Nanobody binder for a Bacillaceae iron-sulfur cluster biosynthesis family protein: mutant notes

The target is an iron-sulfur cluster biosynthesis family protein from Bacillaceae, and the chain used here may be one domain of it. The binder is a nanobody of 121 residues. Residue numbers simply count along each chain, so they do not follow an antibody numbering scheme.

Target sequence: MNIYITESAETELLSRRPELTSNLLLIKFDIDGCGCVVSGVSKLIEVKEISEGEELLLCNSKCLKVAVQTQYKWAYDNTIIIEYSTTAKMFQLKSPNEMLNPRMMFVPLV

Starting binder sequence: QVQLVETGGGSVQAGDSLTLSCAASERISSFGMVGWYRQVPGKEREPVAALAIGSGYANYADSVEGRFTISRDNAKNTMYLRMSSLKPEDTAVYYCAAREPNSGSVGFDYWGQGTQVTVSS

Computed backbone of the complex, before any changes:
């Protein structure tokens, strides 16, 4: 499983949070209710380090590191894409074959 | 409303093989992803296998990798879970699941009612 960050997404992320050169991004599966992983959406979260149950993905970016929750890898495709739509002014998570989140929230460290 | 119906469950001995089927009310090619989950009473439902329809990429839980195979037959509108080298710990209710492409969600929208698999030692 690998991740591709588009030029527009990389530029926007580093513009908002230059600290991402030292921190990491986590694609976090946001679950409603009782903790069942039957539906939900992904968020893009800035973190200082990965935790147990999280793993780094093979990524095209030299500046950014991206992790996922290992237990939820089954919900994604072999390749996933972080895009920033300049028209919609939103981050997006997609695969080559589907839109996974057309309005993915980016949550910076405070 | 999409309907999913599992068949092929039953009781078998450890080391046996069993194939589960999931018939869909819509074409398998119209989904973004299909998968199999299992649940032991008193525990959370856990993923077993998933198949991304567009790419053909299959993902498996570590506990079943090398033993189980997810597949589909578009002409029969059916997906399968071929289970080999079954162990008593594979005993569970097995559910098939599917999601629409481009739903904006990475979870599964549609679920079958489940089929029991029991593996005796």

Everything below, structures and outcomes alike, is computed by a structure prediction model; none of it has been tested at the bench.

The starting design sits on a patch of the target built from the end of a helix (W74, A75), the loop after it (Y76, D77, N78), a strand (E98 to N101) and nearby loop residues such as F29 and G40. CDR3 does most of the work. Its R99 forms a salt bridge with target E98 and hydrogen-bonds to the backbone of A75, N102 hydrogen-bonds to the backbone of M99, and V106 rests among F29, A75, Y76 and L100. In CDR2, S55 hydrogen-bonds to D77 and Y57 lies against D77 and N78. M33 in CDR1 covers A75, while framework residues Y37 and P47 lean on W74. This design is the first template. Each mutant is compared with the template of the moment, and its mutations are kept only if it replaces that template.

The first mutant is S55->A + Y57->S + V106->M. In the template, S55 hydrogen-bonds to target D77, Y57 covers D77 and N78, and V106 fills a nonpolar spot between F29, A75, Y76 and L100. Incorporating S55->A + Y57->S + V106->M is predicted to reduce affinity by a wide margin, so the template stays. The model gives no trustworthy placement for the new side chains. A likely factor is that CDR2 gives up both a hydroxyl that bonds to D77 and an aromatic ring, but the three mutations cannot be told apart here.

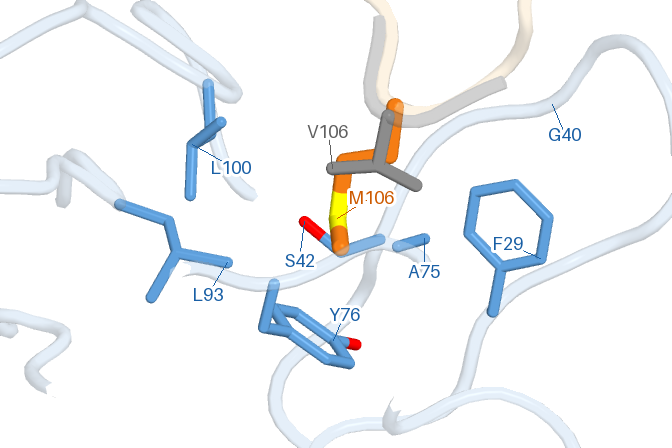
V106->M on the binder, old side chain gray and new one orange, with target residues including F29, A75, Y76 and L100 in blue. Dashes in these pictures mark polar contacts in a single prediction; the description keeps to bonds found in a majority of the models.

The next mutant changes one CDR2 residue, Y57->D. The tyrosine lies against target D77 and N78. Logged Y57->D. Predicted affinity for the target: worsened, and the template is unchanged. The aspartate has no reliable modelled contacts. The probable reason is the loss of the broad aromatic surface, and a negative charge close to D77 is unlikely to help.

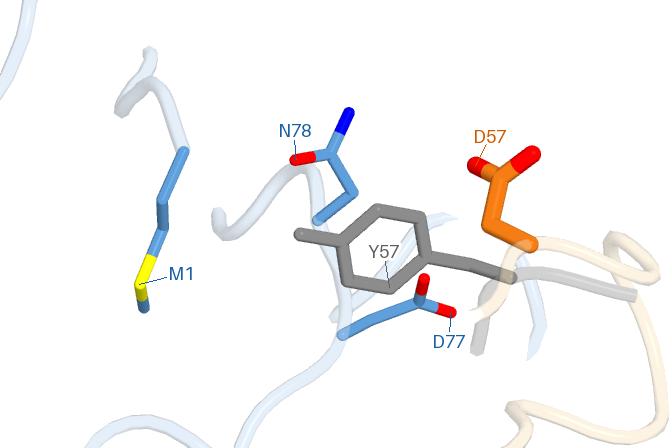
Y57->D on the binder, with target residues M1, D77 and N78.

G104->M follows, in CDR3. The glycine has no side chain to offer and only brushes past V41, M99, L100, N101 and P102. Computed for G104->M: tighter predicted binding to the target. This mutant becomes the template, and M104 is carried forward. The methionine now rests on P102, and the whole pose shifts: the backbone of N102 gains a hydrogen bond to E98 and V106 reaches Y72, while Y37 leaves W74 and Y57 loses its contact with D77. The gain probably comes from nonpolar surface placed where there was none.

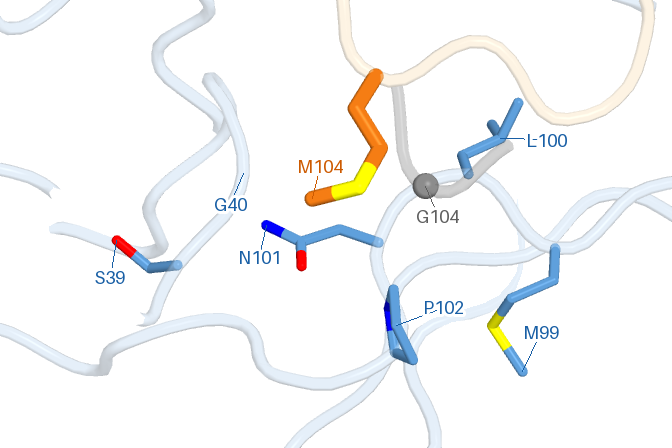
G104->M on the binder, with target residues including M99, L100, N101 and P102.

On the new template comes M33->L + R99->Y + S103->N. M33 covers A75 and Y76. R99 pairs with E98, hydrogen-bonds to the backbone of A75 and lies on Y76. S103 hardly meets the target, coming only near L100. The predicted affinity of the M33->L + R99->Y + S103->N variant, set against the template, comes out far behind, and the template stays. No dependable pose is available for the new residues. Tyrosine cannot replace the positive charge facing E98, which may be much of the problem, though this mutant does not isolate it.

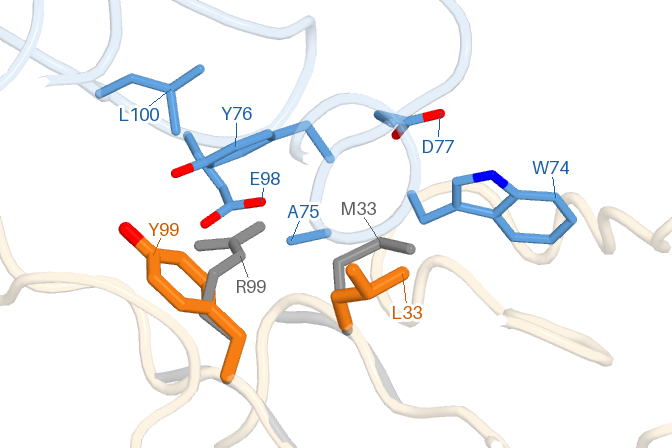
M33->L and R99->Y laid onto the earlier design's pose, with target residues including A75, Y76 and E98.

R99->N + N102->S + V106->D changes three CDR3 residues at once. R99 holds the salt bridge to E98, N102 bonds to E98 through its backbone and to the backbone of M99 through its side chain, and V106 sits on F29 and Y72. R99->N + N102->S + V106->D on the binder: predicted binding strongly down vs. the template, which is kept. The model cannot place the new side chains with confidence. The mutant removes a positive charge opposite E98 and puts a negative one beside aromatic residues, and either could hurt; the share of each is unknown.

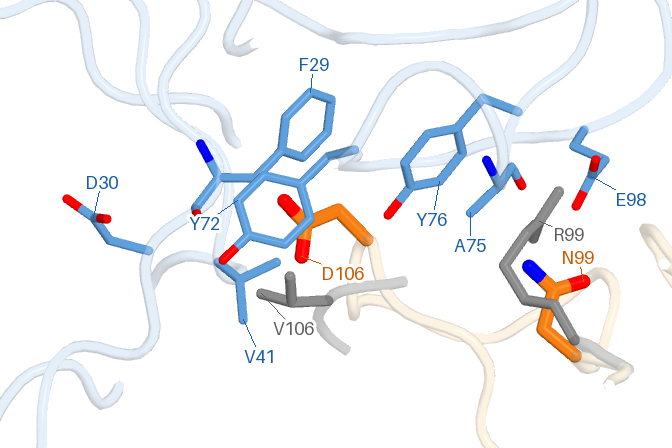
V106->D and R99->N laid onto the earlier design's pose, with target residues including F29, Y72, A75 and E98.

G54->V is a single mutation in CDR2, where the glycine only grazes target N97. Incorporating G54->V is predicted not to alter affinity to any clear degree, so the template stays with G54. The valine does settle against N97, and Y57 gains a hydrogen bond to N78. R99, however, trades its hydrogen bond to the backbone of A75 for packing on the same residue. These gains and losses may roughly cancel.

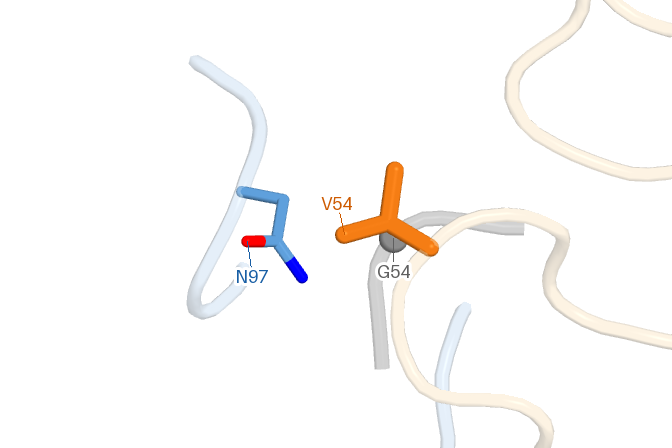
G54->V on the binder, with target residue N97.

The same mutation returns in company as G54->V + N59->P + G107->K. G54 grazes N97, N59 in CDR2 lies on W74, and the backbone of G107 in CDR3 hydrogen-bonds to Y76. Logged G54->V + N59->P + G107->K. Predicted affinity for the target: improved, and all three mutations enter the template. V54 rests on N97, P59 keeps the contact with W74, and K107 lies along F29 and Y72, where V106 no longer sits. Y57 touches D77 again, and N102 packs on E98. Since G54->V alone makes no clear difference, the gain probably depends on N59->P, G107->K or the combination. The long carbon chain of the lysine may help by covering the two aromatic residues.

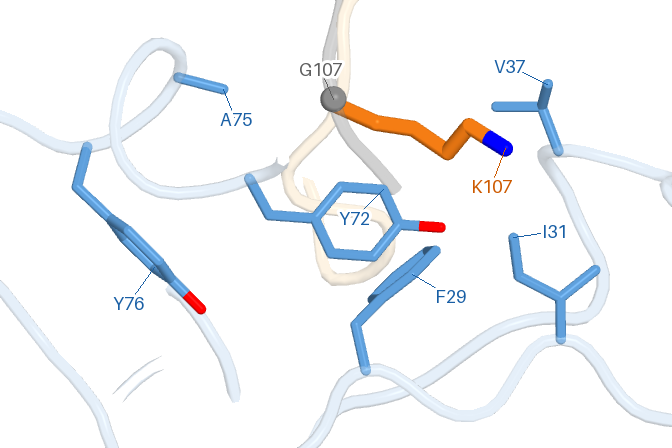
G107->K on the binder, with target residues including F29, Y72, A75 and Y76.

S55->R tests the CDR2 serine by itself. S55 hydrogen-bonds to target D77. Computed for S55->R: much weaker predicted binding to the target, and the template stands. There is no firm pose for the arginine. Its positive charge might be expected to suit D77, so charge alone does not decide the matter; the likelier trouble is size, with a long side chain replacing a small one.

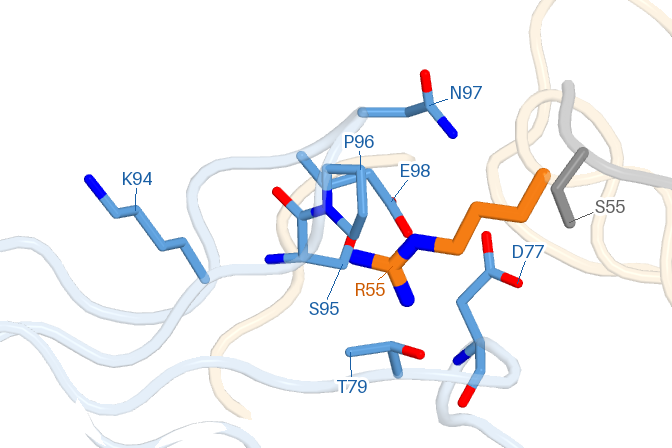
S55->R laid onto the earlier design's pose, with target residues including D77, N97 and E98.

Y57->R + N102->G + K107->F spans two loops. Y57 covers D77 and N78, N102 bonds to E98 and to the backbone of M99, and K107 lies on F29 and Y72. The predicted affinity of the Y57->R + N102->G + K107->F variant, set against the template, comes out far behind, so nothing is carried forward. The new contacts cannot be read with any certainty. Glycine has no side chain to bond to M99, and arginine lacks the tyrosine ring; both losses may contribute, and the effect of K107->F stays hidden.

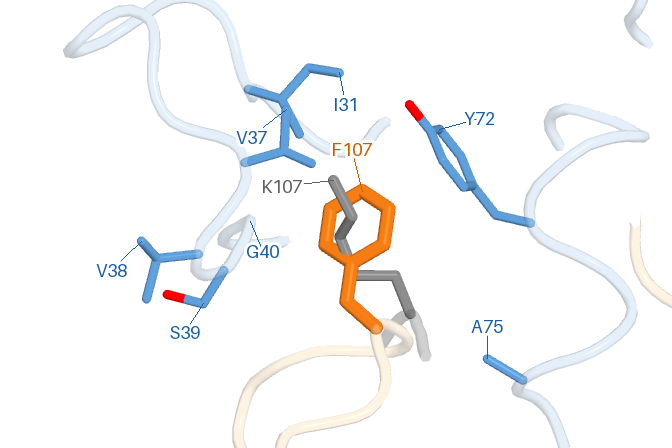
K107->F on the binder, with target residues including I31, V38, Y72 and A75.

R99->L changes the CDR3 arginine alone. R99 forms the salt bridge with E98, hydrogen-bonds to the backbone of A75 and packs on that residue too. R99->L on the binder: predicted binding strongly down vs. the template, which remains. The leucine has no settled pose. It is nonpolar and uncharged, so it can neither pair with E98 nor hydrogen-bond through its side chain, which is the likely reason.

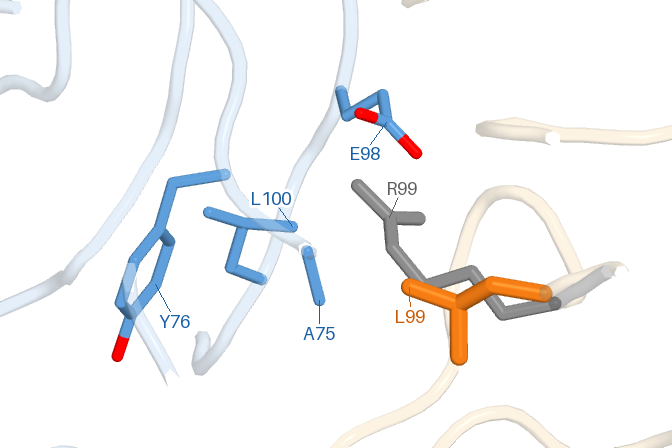
R99->L laid onto the earlier design's pose, with target residues A75, Y76, E98 and L100.

A50->T makes a small change in CDR2. The alanine comes only lightly near target W74. Incorporating A50->T is predicted to reduce affinity greatly, and the template keeps A50. No reliable placement is available for the threonine, and the slight contact of the alanine does not explain so large a drop. Threonine is bulkier and more polar, so a lack of room is possible but unproven.

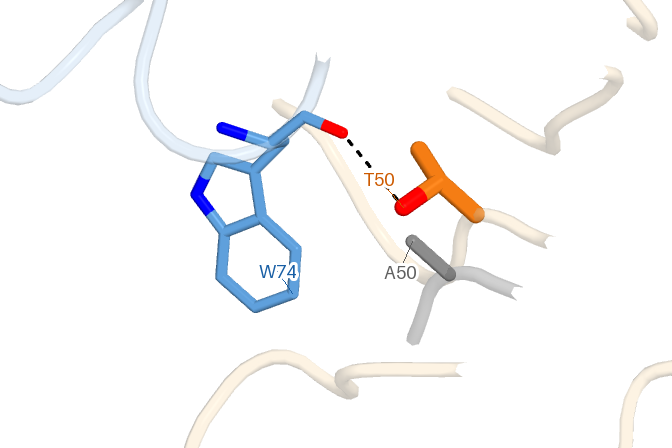
A50->T on the binder, with target residue W74.

S105->R sits in CDR3, where the template's serine rests on target F29. Logged S105->R. Predicted affinity for the target: maintained, with no clear difference, and S105 remains in the template. The arginine turns from F29 to S39. One modest contact replaces another, which may be why little changes.

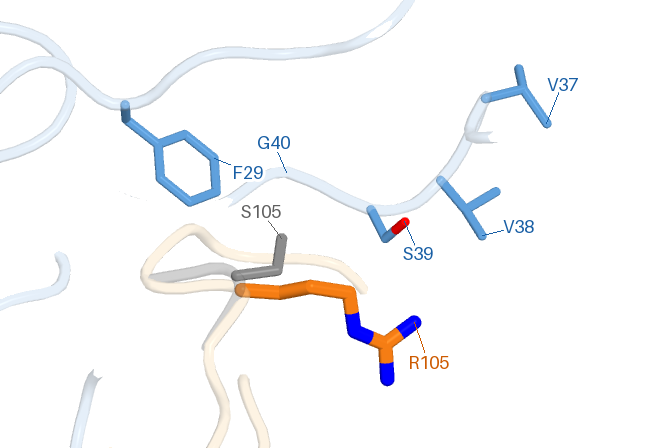
S105->R on the binder, with target residues including F29, S39 and G40.

M33->W + N102->Y + S105->W brings in three large aromatic side chains. M33 covers A75 and Y76, N102 bonds to E98 and the backbone of M99, and S105 touches F29. Computed for M33->W + N102->Y + S105->W: much weaker predicted binding to the target, and the template holds. The model offers no firm pose for any of the three. Their added bulk is a plausible cause, but the result cannot be assigned to one position.

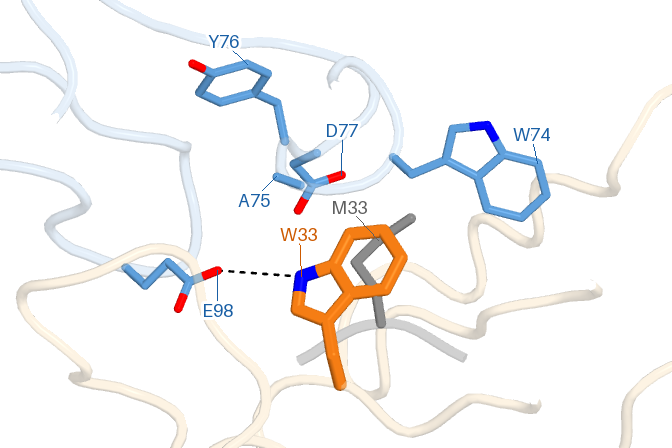
M33->W on the binder, with target residues including W74, A75, Y76 and E98.

M104->Y revisits a CDR3 position already changed. The methionine rests on V41 and P102. The predicted affinity of the M104->Y variant, set against the template, comes out about even, so M104 stays. The tyrosine keeps P102 and swaps V41 for M99. Both side chains are large and largely nonpolar, which probably explains why either one serves.

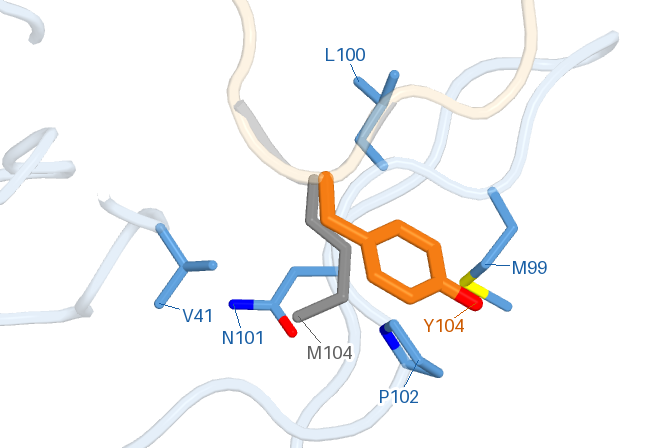
M104->Y on the binder, with target residues including V41, M99 and P102.

N102->K + S103->Y + F108->I returns to CDR3 as a group. N102 bonds to E98 and to the backbone of M99, S103 only skims M99 and L100, and F108 lies on W74 and A75. N102->K + S103->Y + F108->I on the binder: predicted binding strongly down vs. the template, which is unchanged. The new residues cannot be placed reliably. Isoleucine is nonpolar but lacks the aromatic ring that faces W74, and lysine lacks the amide of N102; either may matter.

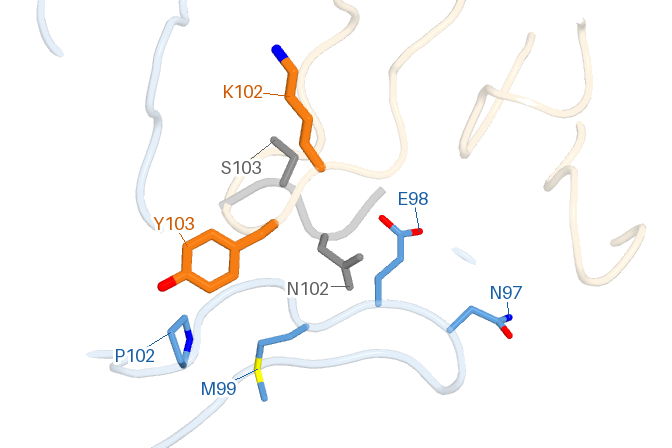
N102->K and S103->Y on the binder, with target residues N97, E98, M99 and P102.

M33->I + P59->N + M104->G puts the starting residues back at 59 and 104 and alters CDR1 as well. M33 covers A75 and Y76, P59 lies on W74, and M104 rests on V41 and P102. Incorporating M33->I + P59->N + M104->G is predicted to reduce affinity, and the template stays. I33 keeps A75 but loses Y76, N59 still meets W74, and G104 merely skims F29, V41 and L100. V106 regains F29 but leaves L100, and K107 leaves Y72. The lost nonpolar surface at 104 is a likely contributor, in line with the earlier G104->M result, though the other two mutations may share the blame.

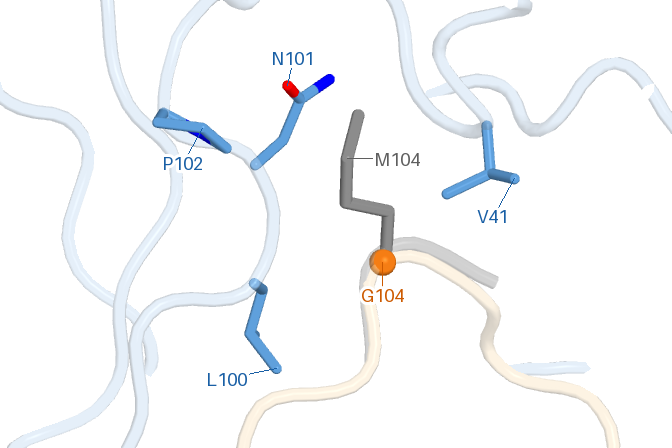
M104->G on the binder, with target residues V41, L100, N101 and P102.

S103->M is a single CDR3 mutation at a serine that only skims M99 and L100. Logged S103->M. Predicted affinity for the target: maintained, near enough, and S103 is kept. The methionine skims the same two residues, while N102 loses its packing on E98. The longer side chain finds no real footing on the target, which probably explains the small effect.

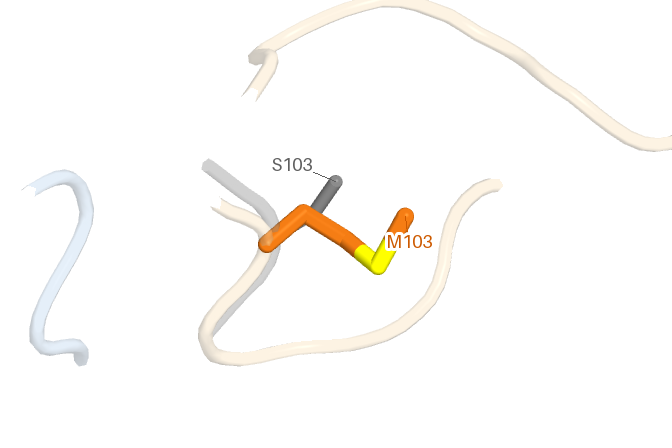
S103->M on the binder, with no target residue close enough to be drawn.

S105->P returns to the CDR3 serine that rests on F29. Computed for S105->P: tighter predicted binding to the target. The mutant becomes the template, and P105 is kept. The proline lies on both F29 and G40. Elsewhere, the side chain of Y57 gains a hydrogen bond to the backbone of M1, and M104 reaches L100. The likely reason is that a compact nonpolar ring suits the surface of F29 better than a small polar serine does.

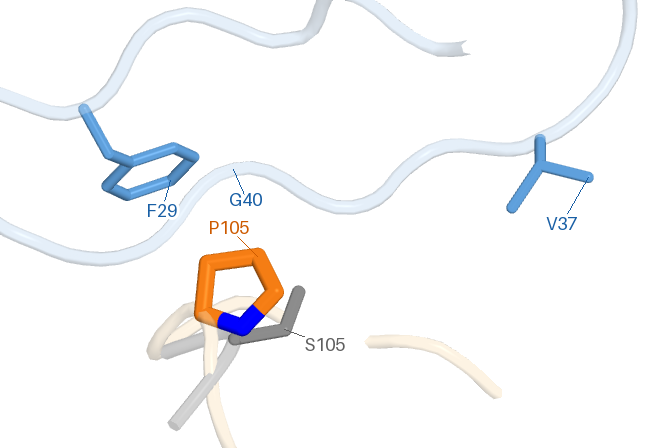
S105->P on the binder, with target residues F29, V37 and G40.

That last template is the overall best. It carries G54->V, N59->P, G104->M, S105->P and G107->K, and its predicted affinity is far better than that of the starting design.

Final binder sequence: QVQLVETGGGSVQAGDSLTLSCAASERISSFGMVGWYRQVPGKEREPVAALAIVSGYAPYADSVEGRFTISRDNAKNTMYLRMSSLKPEDTAVYYCAAREPNSMPVKFDYWGQGTQVTVSS

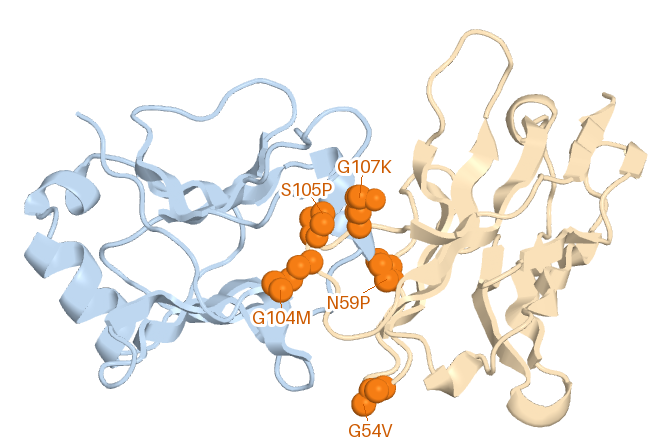
The whole final complex, target pale blue and binder pale orange, with the side chains that differ from the start shown as orange spheres.

What this target wants from a binder, as far as the predictions favor anything, is a few exact polar contacts framed by nonpolar cover. The clearest demand is a positive charge at R99, facing target E98: leucine alone costs a great deal, and tyrosine and asparagine fail in groups. N102 is best left as asparagine, which bonds to the backbone of M99, although every replacement there comes with other mutations. In CDR2, position 55 favors a small hydroxyl side chain next to D77; arginine alone fails badly, and alanine fails in a group. Position 57 favors an aromatic ring over D77 and N78, since aspartate alone is worse and serine and arginine fail in company. A50 should stay small, though the contacts do not show why.

Around these anchors, position 104 favors a large, mostly nonpolar side chain against P102 and its neighbors, with methionine and tyrosine about equal. Position 105 tolerates arginine and gains from proline beside F29. Proline at 59 and lysine at 107 arrive with a gain, but their separate worth is unsettled, and valine at 54 adds little by itself. M33, V106 and F108 give nonpolar cover around A75 and W74; changes there appear only in groups that lose, so keeping them is the cautious choice. Position 103 offers little to win. The main things to avoid are losing the charge at 99, putting bulk at 55, and giving up the ring at 57.